The target is the ribosomal silencing factor RsfS.

Target sequence: MAGVSGDTELIKNMIVSIIDQNKGHDIVTFDVQNKTIIAKYMIIASGDSSRHVKALAEHVIKSLKPHDKADVEGMDEGNWVIVNFQGIMVHIFRPEVREYYKIEELWN

Starting binder sequence: SLLEELKKLLEEAEEKVEKAEEMMEKLKKERKRRKKKKKKKKDDDDDDDDDDYGGGGGSFLAFYGYLYNLLQYLKNYIVVLKEEIEALQ

Modelled complex:
Amino acid sequence: MAGVSGDTELIKNMIVSIIDQNKGHDIVTFDVQNKTIIAKYMIIASGDSSRHVKALAEHVIKSLKPHDKADVEGMDEGNWVIVNFQGIMVHIFRPEVREYYKIEELWN
Amino acid sequence: SLLEELKKLLEEAEEKVEKAEEMMEKLKKERKRRKKKKKKKKDDDDDDDDDDYGGGGGSFLAFYGYLYNLLQYLKNYIVVLKEEIEALQ
Repeated sequence: MAGVSGDTELIKNMIVSIIDQNKGHDIVTFDVQNKTIIAKYMIIASGDSSRHVKALAEHVIKSLKPHDKADVEGMDEGNWVIVNFQGIMVHIFRPEVREYYKIEELWN
Repeated sequence: SLLEELKKLLEEAEEKVEKAEEMMEKLKKERKRRKKKKKKKKDDDDDDDDDDYGGGGGSFLAFYGYLYNLLQYLKNYIVVLKEEIEALQ
């Protein structure tokens, strides 16, 4: 039952699958529900180029449309795109930008 | 020992605070860069604000807010760890 309460994990799994199917790599997911009330999941992935990062984000946004509108930033450059949807924060980076910020170190 | 475990947890928490603070400084610069770039495309009319403009700053602002809350949580946790360590010495 997509989009109904308690389905956030299913949507998170769908997003991971879409990124993987479109050749995003180094995909990691953190369940952050126990560490904050603001977010439920963080998904972090890499694309090979700015164009690839943008394409990954577009696939994710398109898959979310049937459920609700996602909030997105960073599409103009494609260095770091953040998609925020119902407590799921998706971070899609170029590899060098990911290494610069190292955001995943806060969770491990 | 309990004391050694608490000191290890304290060291780890302090490292995470340092990383979070460093990351938040980088994010402040990145946010300003994204706002300036967006406005140059329009007409350079500066509207910058700092978060009182309710409608802007979706996903990036949400992530920054998440980090801010995490940082406050860690700082409080450190206080508790220091108090426990002091009580055992």

All structures and effects here come from computer modelling, and none has been confirmed by experiment.

Round 1. The binder's E30 sits near the like-charged target E77, and its R34 hydrogen-bonds to the backbone of target W80. What do the swaps E30G and R34M do?

Prediction: Affinity is expected to stay about level, so the starting design stands. The binder shifts, G30 makes a backbone hydrogen bond to target Y100, and M34 has no lasting partner. Relief of charge repulsion may offset the lost contacts.

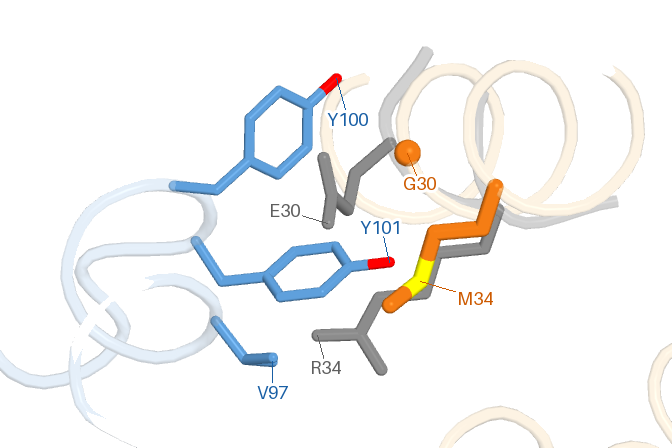
E30G and R34M near target V97, Y100 and Y101, with old side chains gray, new ones orange and target residues blue. In every panel, a dashed line is a polar contact in that particular model; the text follows the consensus of the predictions, so the two can differ.

Round 2. In the binder's first helix, M23 rests against target I103 and L106, and L27 against W80 and Y101. How do M23Y and L27W fare?

Prediction: The pair is expected to reduce affinity sharply and is dropped. No reliable bound arrangement emerges, perhaps because one or both rings are too bulky for this hydrophobic surface.

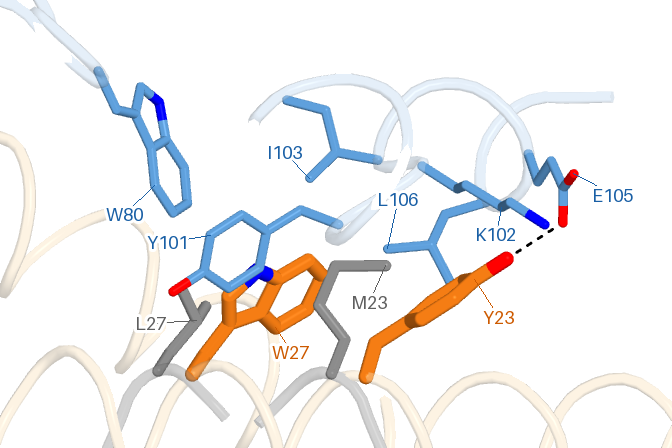
M23Y and L27W with target W80, Y101, I103 and L106.

Round 3. Binder R33 forms a salt bridge with target E77, while A62, in the second helix, grazes target N84 and M89. What follows from R33Q and A62P?

Prediction: A large drop in affinity is expected, and both are discarded. The model cannot place the binder with confidence. Proline may distort the helix, though the lost charge could also matter.

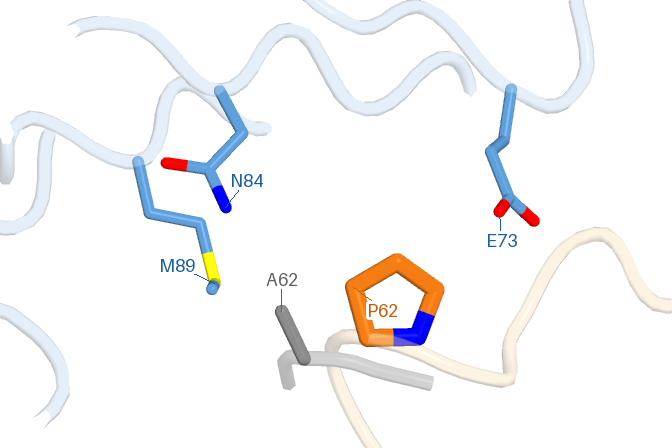
A62P near target E73, N84 and M89.

Round 4. Binder Y66 contacts target V32, T36, M42 and W107, hydrogen-bonding to the last, and binder N69 lies against target I38. What about Y66L and N69E?

Prediction: These swaps are expected to enhance affinity, and both are kept. L66 touches T36 and W107, E69 holds I38 and adds a hydrogen bond to T36, and binder L70 reaches W107. The smaller leucine may let the helix settle more snugly, but neither swap is tested alone.

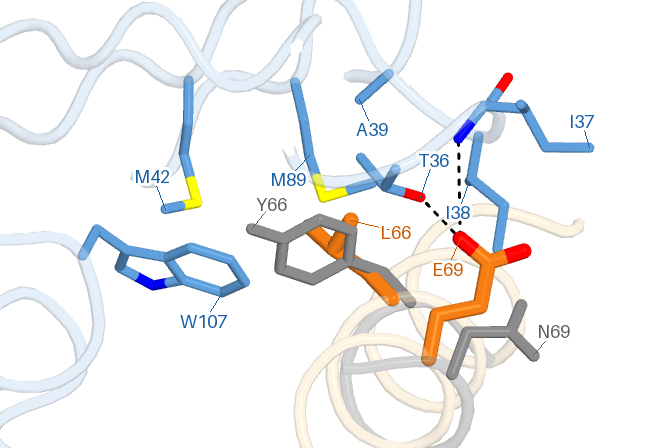
Y66L and N69E with target T36, I38, M42 and W107.

Round 5. Binder F63 nestles among target M42, W80, M89, H91 and I103, and binder E30 still faces target E77. How does the best design so far respond to E30S and F63Y?

Prediction: Expected affinity is reduced, so neither stays. Y63 hydrogen-bonds to target W107 but loses M42, S30 has no steady contact, and binder R33 loses its salt bridge. A hydroxyl may suit this largely nonpolar pocket poorly.

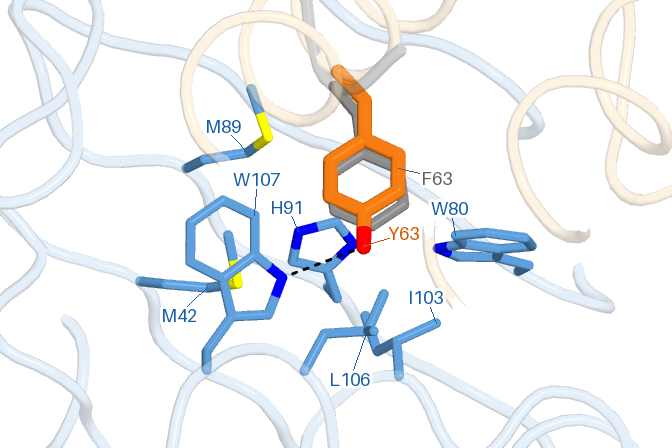
F63Y among target M42, W80, M89, H91, I103 and W107.

Round 6. Binder K26 touches target Y100 and Y101 and hydrogen-bonds to the Y100 backbone, while G54, in the binder's loop, has no regular partner. What do K26L and G54R bring?

Prediction: Together they are expected to enhance affinity, and they join the best design so far. L26 keeps nonpolar contact with both tyrosines. R54 forms a salt bridge with target D71 and hydrogen-bonds to the backbone at K69, A70 and V72. Nearby, binder D52 pairs with target K65 and binder Y53 meets target I61. Either the leucine's fit or the anchored loop could be responsible.

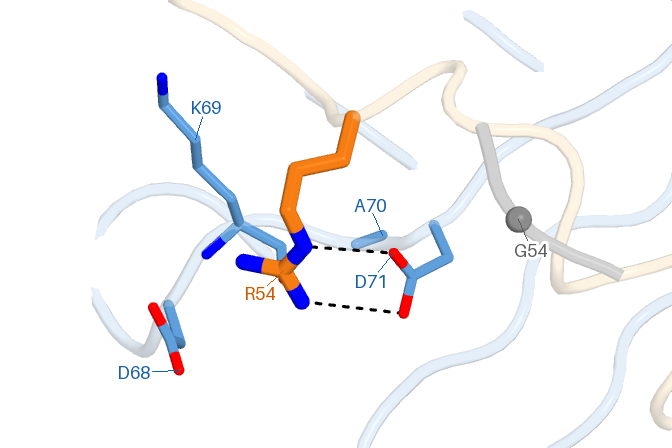
G54R beside target D68, K69, A70 and D71.

Round 7. Binder S59, at the start of the second helix, hydrogen-bonds to the backbone of target D71 and touches E73 and I82. What does S59Y do?

Prediction: This single swap is expected to reduce affinity greatly and is rejected. Y59 retains only I82, and the binder's loop loses its hold on target K65 and I61. The ring probably cannot fit so close to the target's strand.

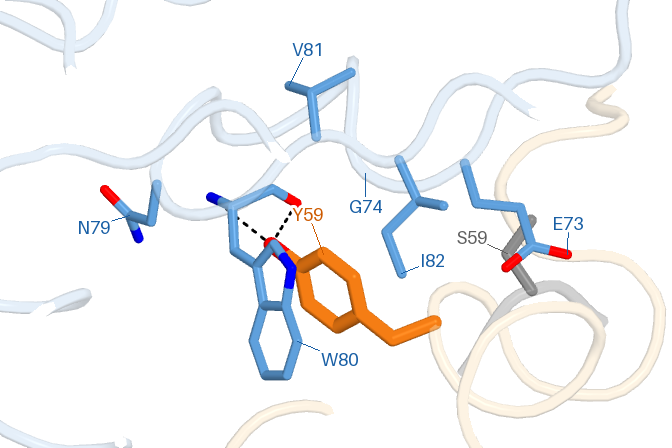
S59Y near target E73, G74, W80 and I82.

Round 8. Binder A62 brushes target I38, N84 and M89, next to binder F63 in its pocket. What comes of A62S and F63M?

Prediction: Affinity is expected to fall steeply, and the pair is set aside. S62 only skims M89, while M63 keeps H91 but loses M42, W80, M89 and I103. A flexible chain seems a poor replacement for the ring, although serine may share the blame.

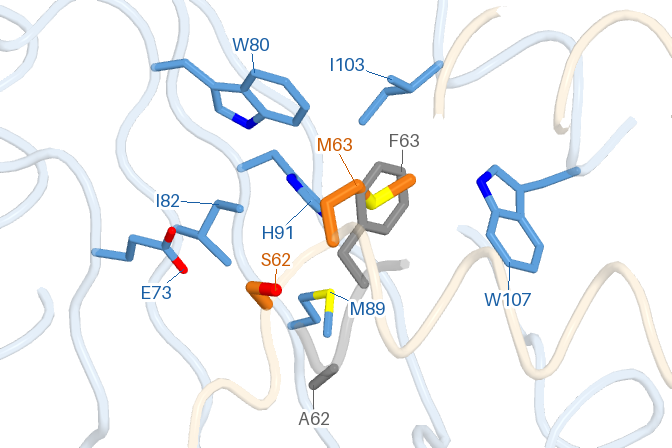
A62S and F63M with target W80, M89, H91 and I103.

Round 9. Binder L27 leans on target W80, and binder Y53 on target I61 and V72. What is the effect of L27G and Y53K?

Prediction: Much reduced affinity is expected, so both are dropped. Neither new residue keeps a steady contact, and neighboring loop bonds to target K65 and K69 disappear. Losing hydrophobic cover at both sites is a plausible cause.

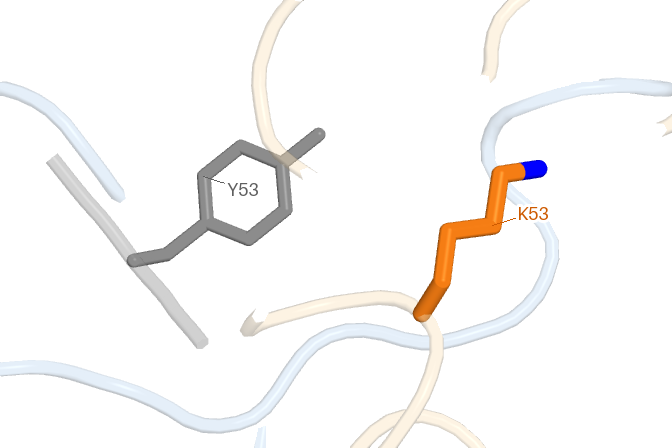
Y53K, with no target residue close enough to draw.

Round 10. Binder A20 lightly touches target L106, and binder R54 engages target K69 through V72. How do A20N and R54F compare?

Prediction: Little change in affinity is expected, and the best design so far stands. N20 still grazes L106, but F54 has no stable partner and other loop contacts vanish. The contacts do not explain this result, which cautions against crediting R54 for round 6.

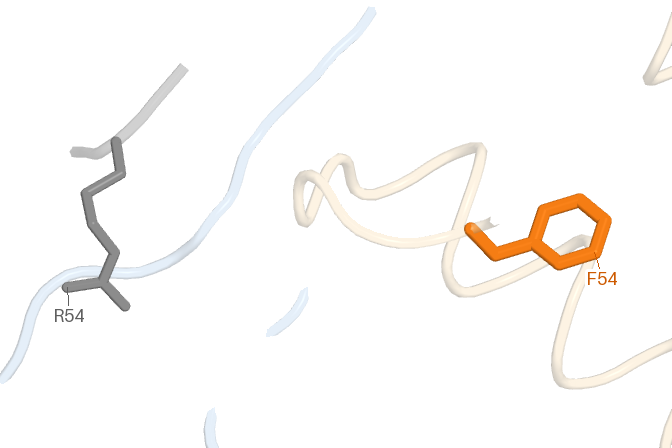
R54F, with no target residue within drawing range.

Round 11. Binder F63 occupies its pocket, and binder L70 lies against target K35, L106 and W107. What happens with F63L and L70N?

Prediction: The swaps are expected to reduce affinity and are not kept. L63 holds W80, M89 and H91 but misses M42 and I103, while N70 only brushes L106. Thinner hydrophobic contact at either site could account for the loss.

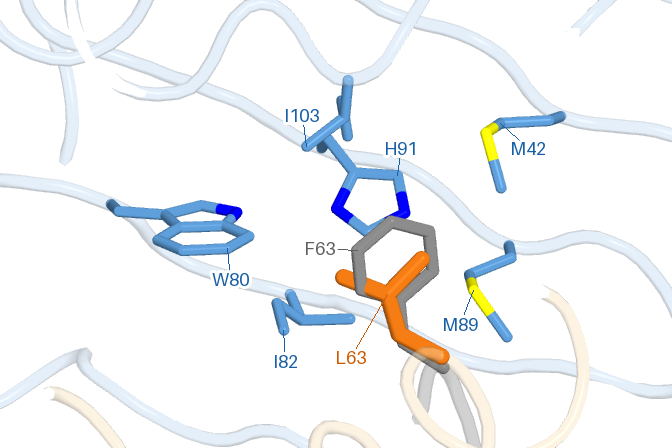
F63L among target M42, W80, M89, H91 and I103.

Round 12. Binder E12, in the first helix, makes no lasting contact with the target. What does E12Q do?

Prediction: Expected affinity is essentially unchanged, and E12 stays. Q12 also lacks a partner, so the charge here probably matters little.

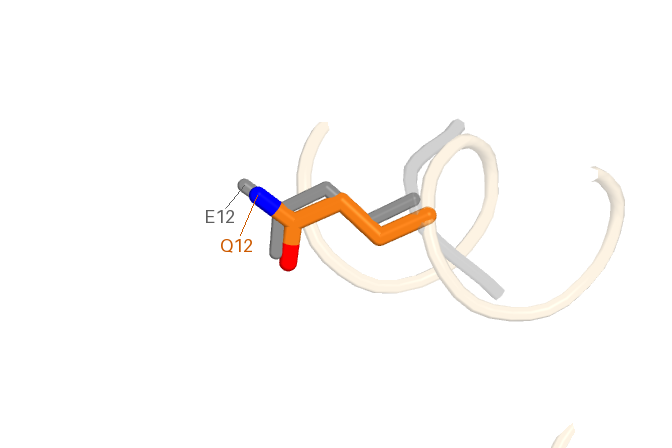
E12Q, with no target residue near enough to show.

Round 13. Binder M23 sits against target I103 and L106. How does M23V fare?

Prediction: Valine is expected to enhance affinity and is carried forward. It keeps I103 and gives up L106, while binder L66 gains target I38. A compact side chain may let the helices seat better, which would also fit the result with tyrosine in round 2.

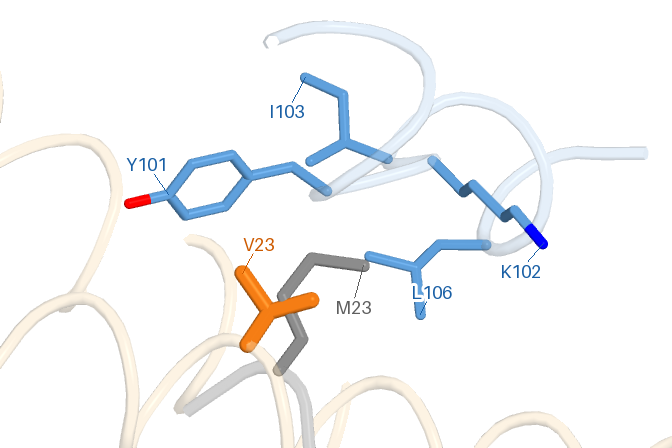
M23V with target Y101, K102, I103 and L106.

Round 14. Binder G58 skims target E73, and binder S59 hydrogen-bonds along the backbone of target D71 and E73. What follows from G58I and S59T?

Prediction: Reduced affinity is expected, and both are discarded. I58 only grazes D71 and E73. T59 touches D71, I82 and N84 without serine's hydrogen bonds, and binder V23 loses target I103. Branched side chains may crowd this junction and displace the binder.

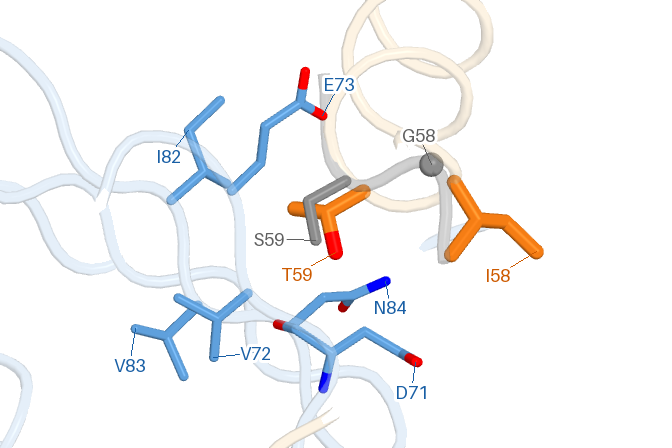
G58I and S59T beside target D71, E73, I82 and N84.

Round 15. Binder R34 has only glancing contact with target E73, G74 and W80. What about R34Q?

Prediction: Affinity is expected to hold steady, so R34 remains. Q34 hydrogen-bonds to target E77, while binder K37 loses its salt bridge to target D76. The two changes may cancel.

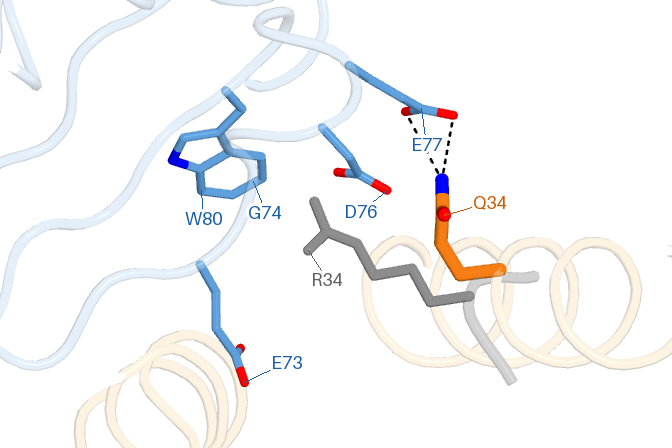
R34Q near target E73, D76, E77 and W80.

Round 16. Neither binder E12 nor G56, in the loop, has a steady target partner. What do E12Q and G56K do?

Prediction: No appreciable shift in affinity is expected, and neither is adopted. Q12 stays unengaged and K56 merely brushes target E73, apparently too lightly to matter.

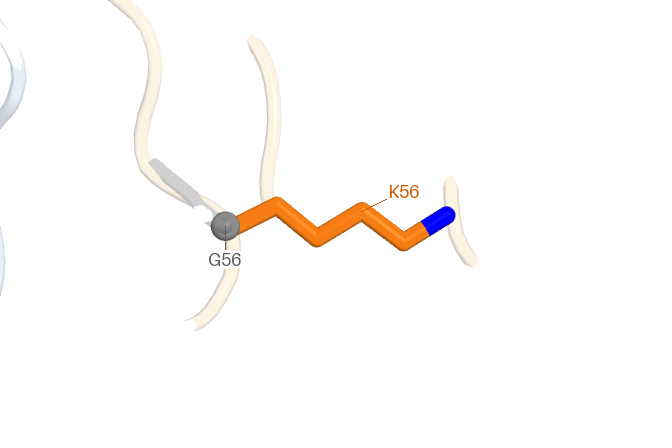
G56K, with no target residue close enough to draw.

The best design overall is the one from round 13. It carries M23V, K26L, G54R, Y66L and N69E, and its predicted affinity is far above that of the start, with a confidently modelled interface.

Final binder sequence: SLLEELKKLLEEAEEKVEKAEEVMELLKKERKRRKKKKKKKKDDDDDDDDDDYRGGGGSFLAFYGLLYELLQYLKNYIVVLKEEIEALQ

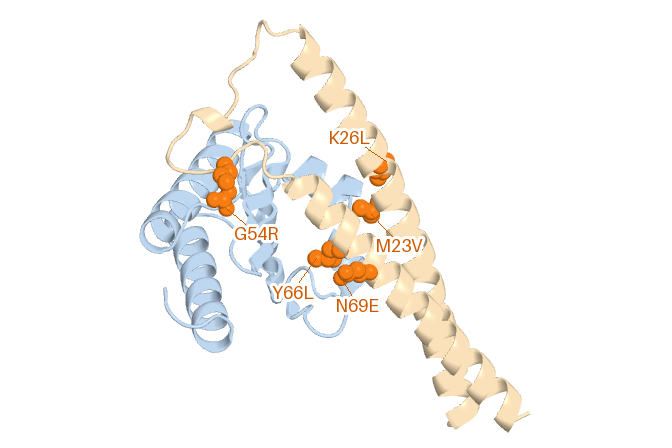
The whole final complex, with the target pale blue, the binder pale orange and side chains that differ from the start as orange spheres.

For RsfS, the predictions favor well-fitted hydrophobic side chains on both binder helices. In the second, F63 fills the pocket of target M42, W80, M89, H91 and I103. Tyrosine, methionine and leucine each fare worse there, though always alongside another swap. Binder F60, never varied, covers target W80 and I82, while L66 and L70 flank target W107 and E69 hydrogen-bonds to target T36. In the first helix, the favored set is a compact V23 against target I103, L26 on Y100 and Y101, and L27 on W80.

Along the target's strand at D71 to E73, the models prefer a small, hydrogen-bonding serine at binder position 59. Binder Y53 adds nonpolar contact, whereas the R54 salt bridge appears dispensable and positions 12, 34 and 56 tolerate the swaps tried. The predictions argue most directly against bulk at 59. On the evidence of paired swaps, they also disfavor large rings at 23 and 27, proline within the second helix, and stripping hydrophobic side chains from 27, 53 or 70.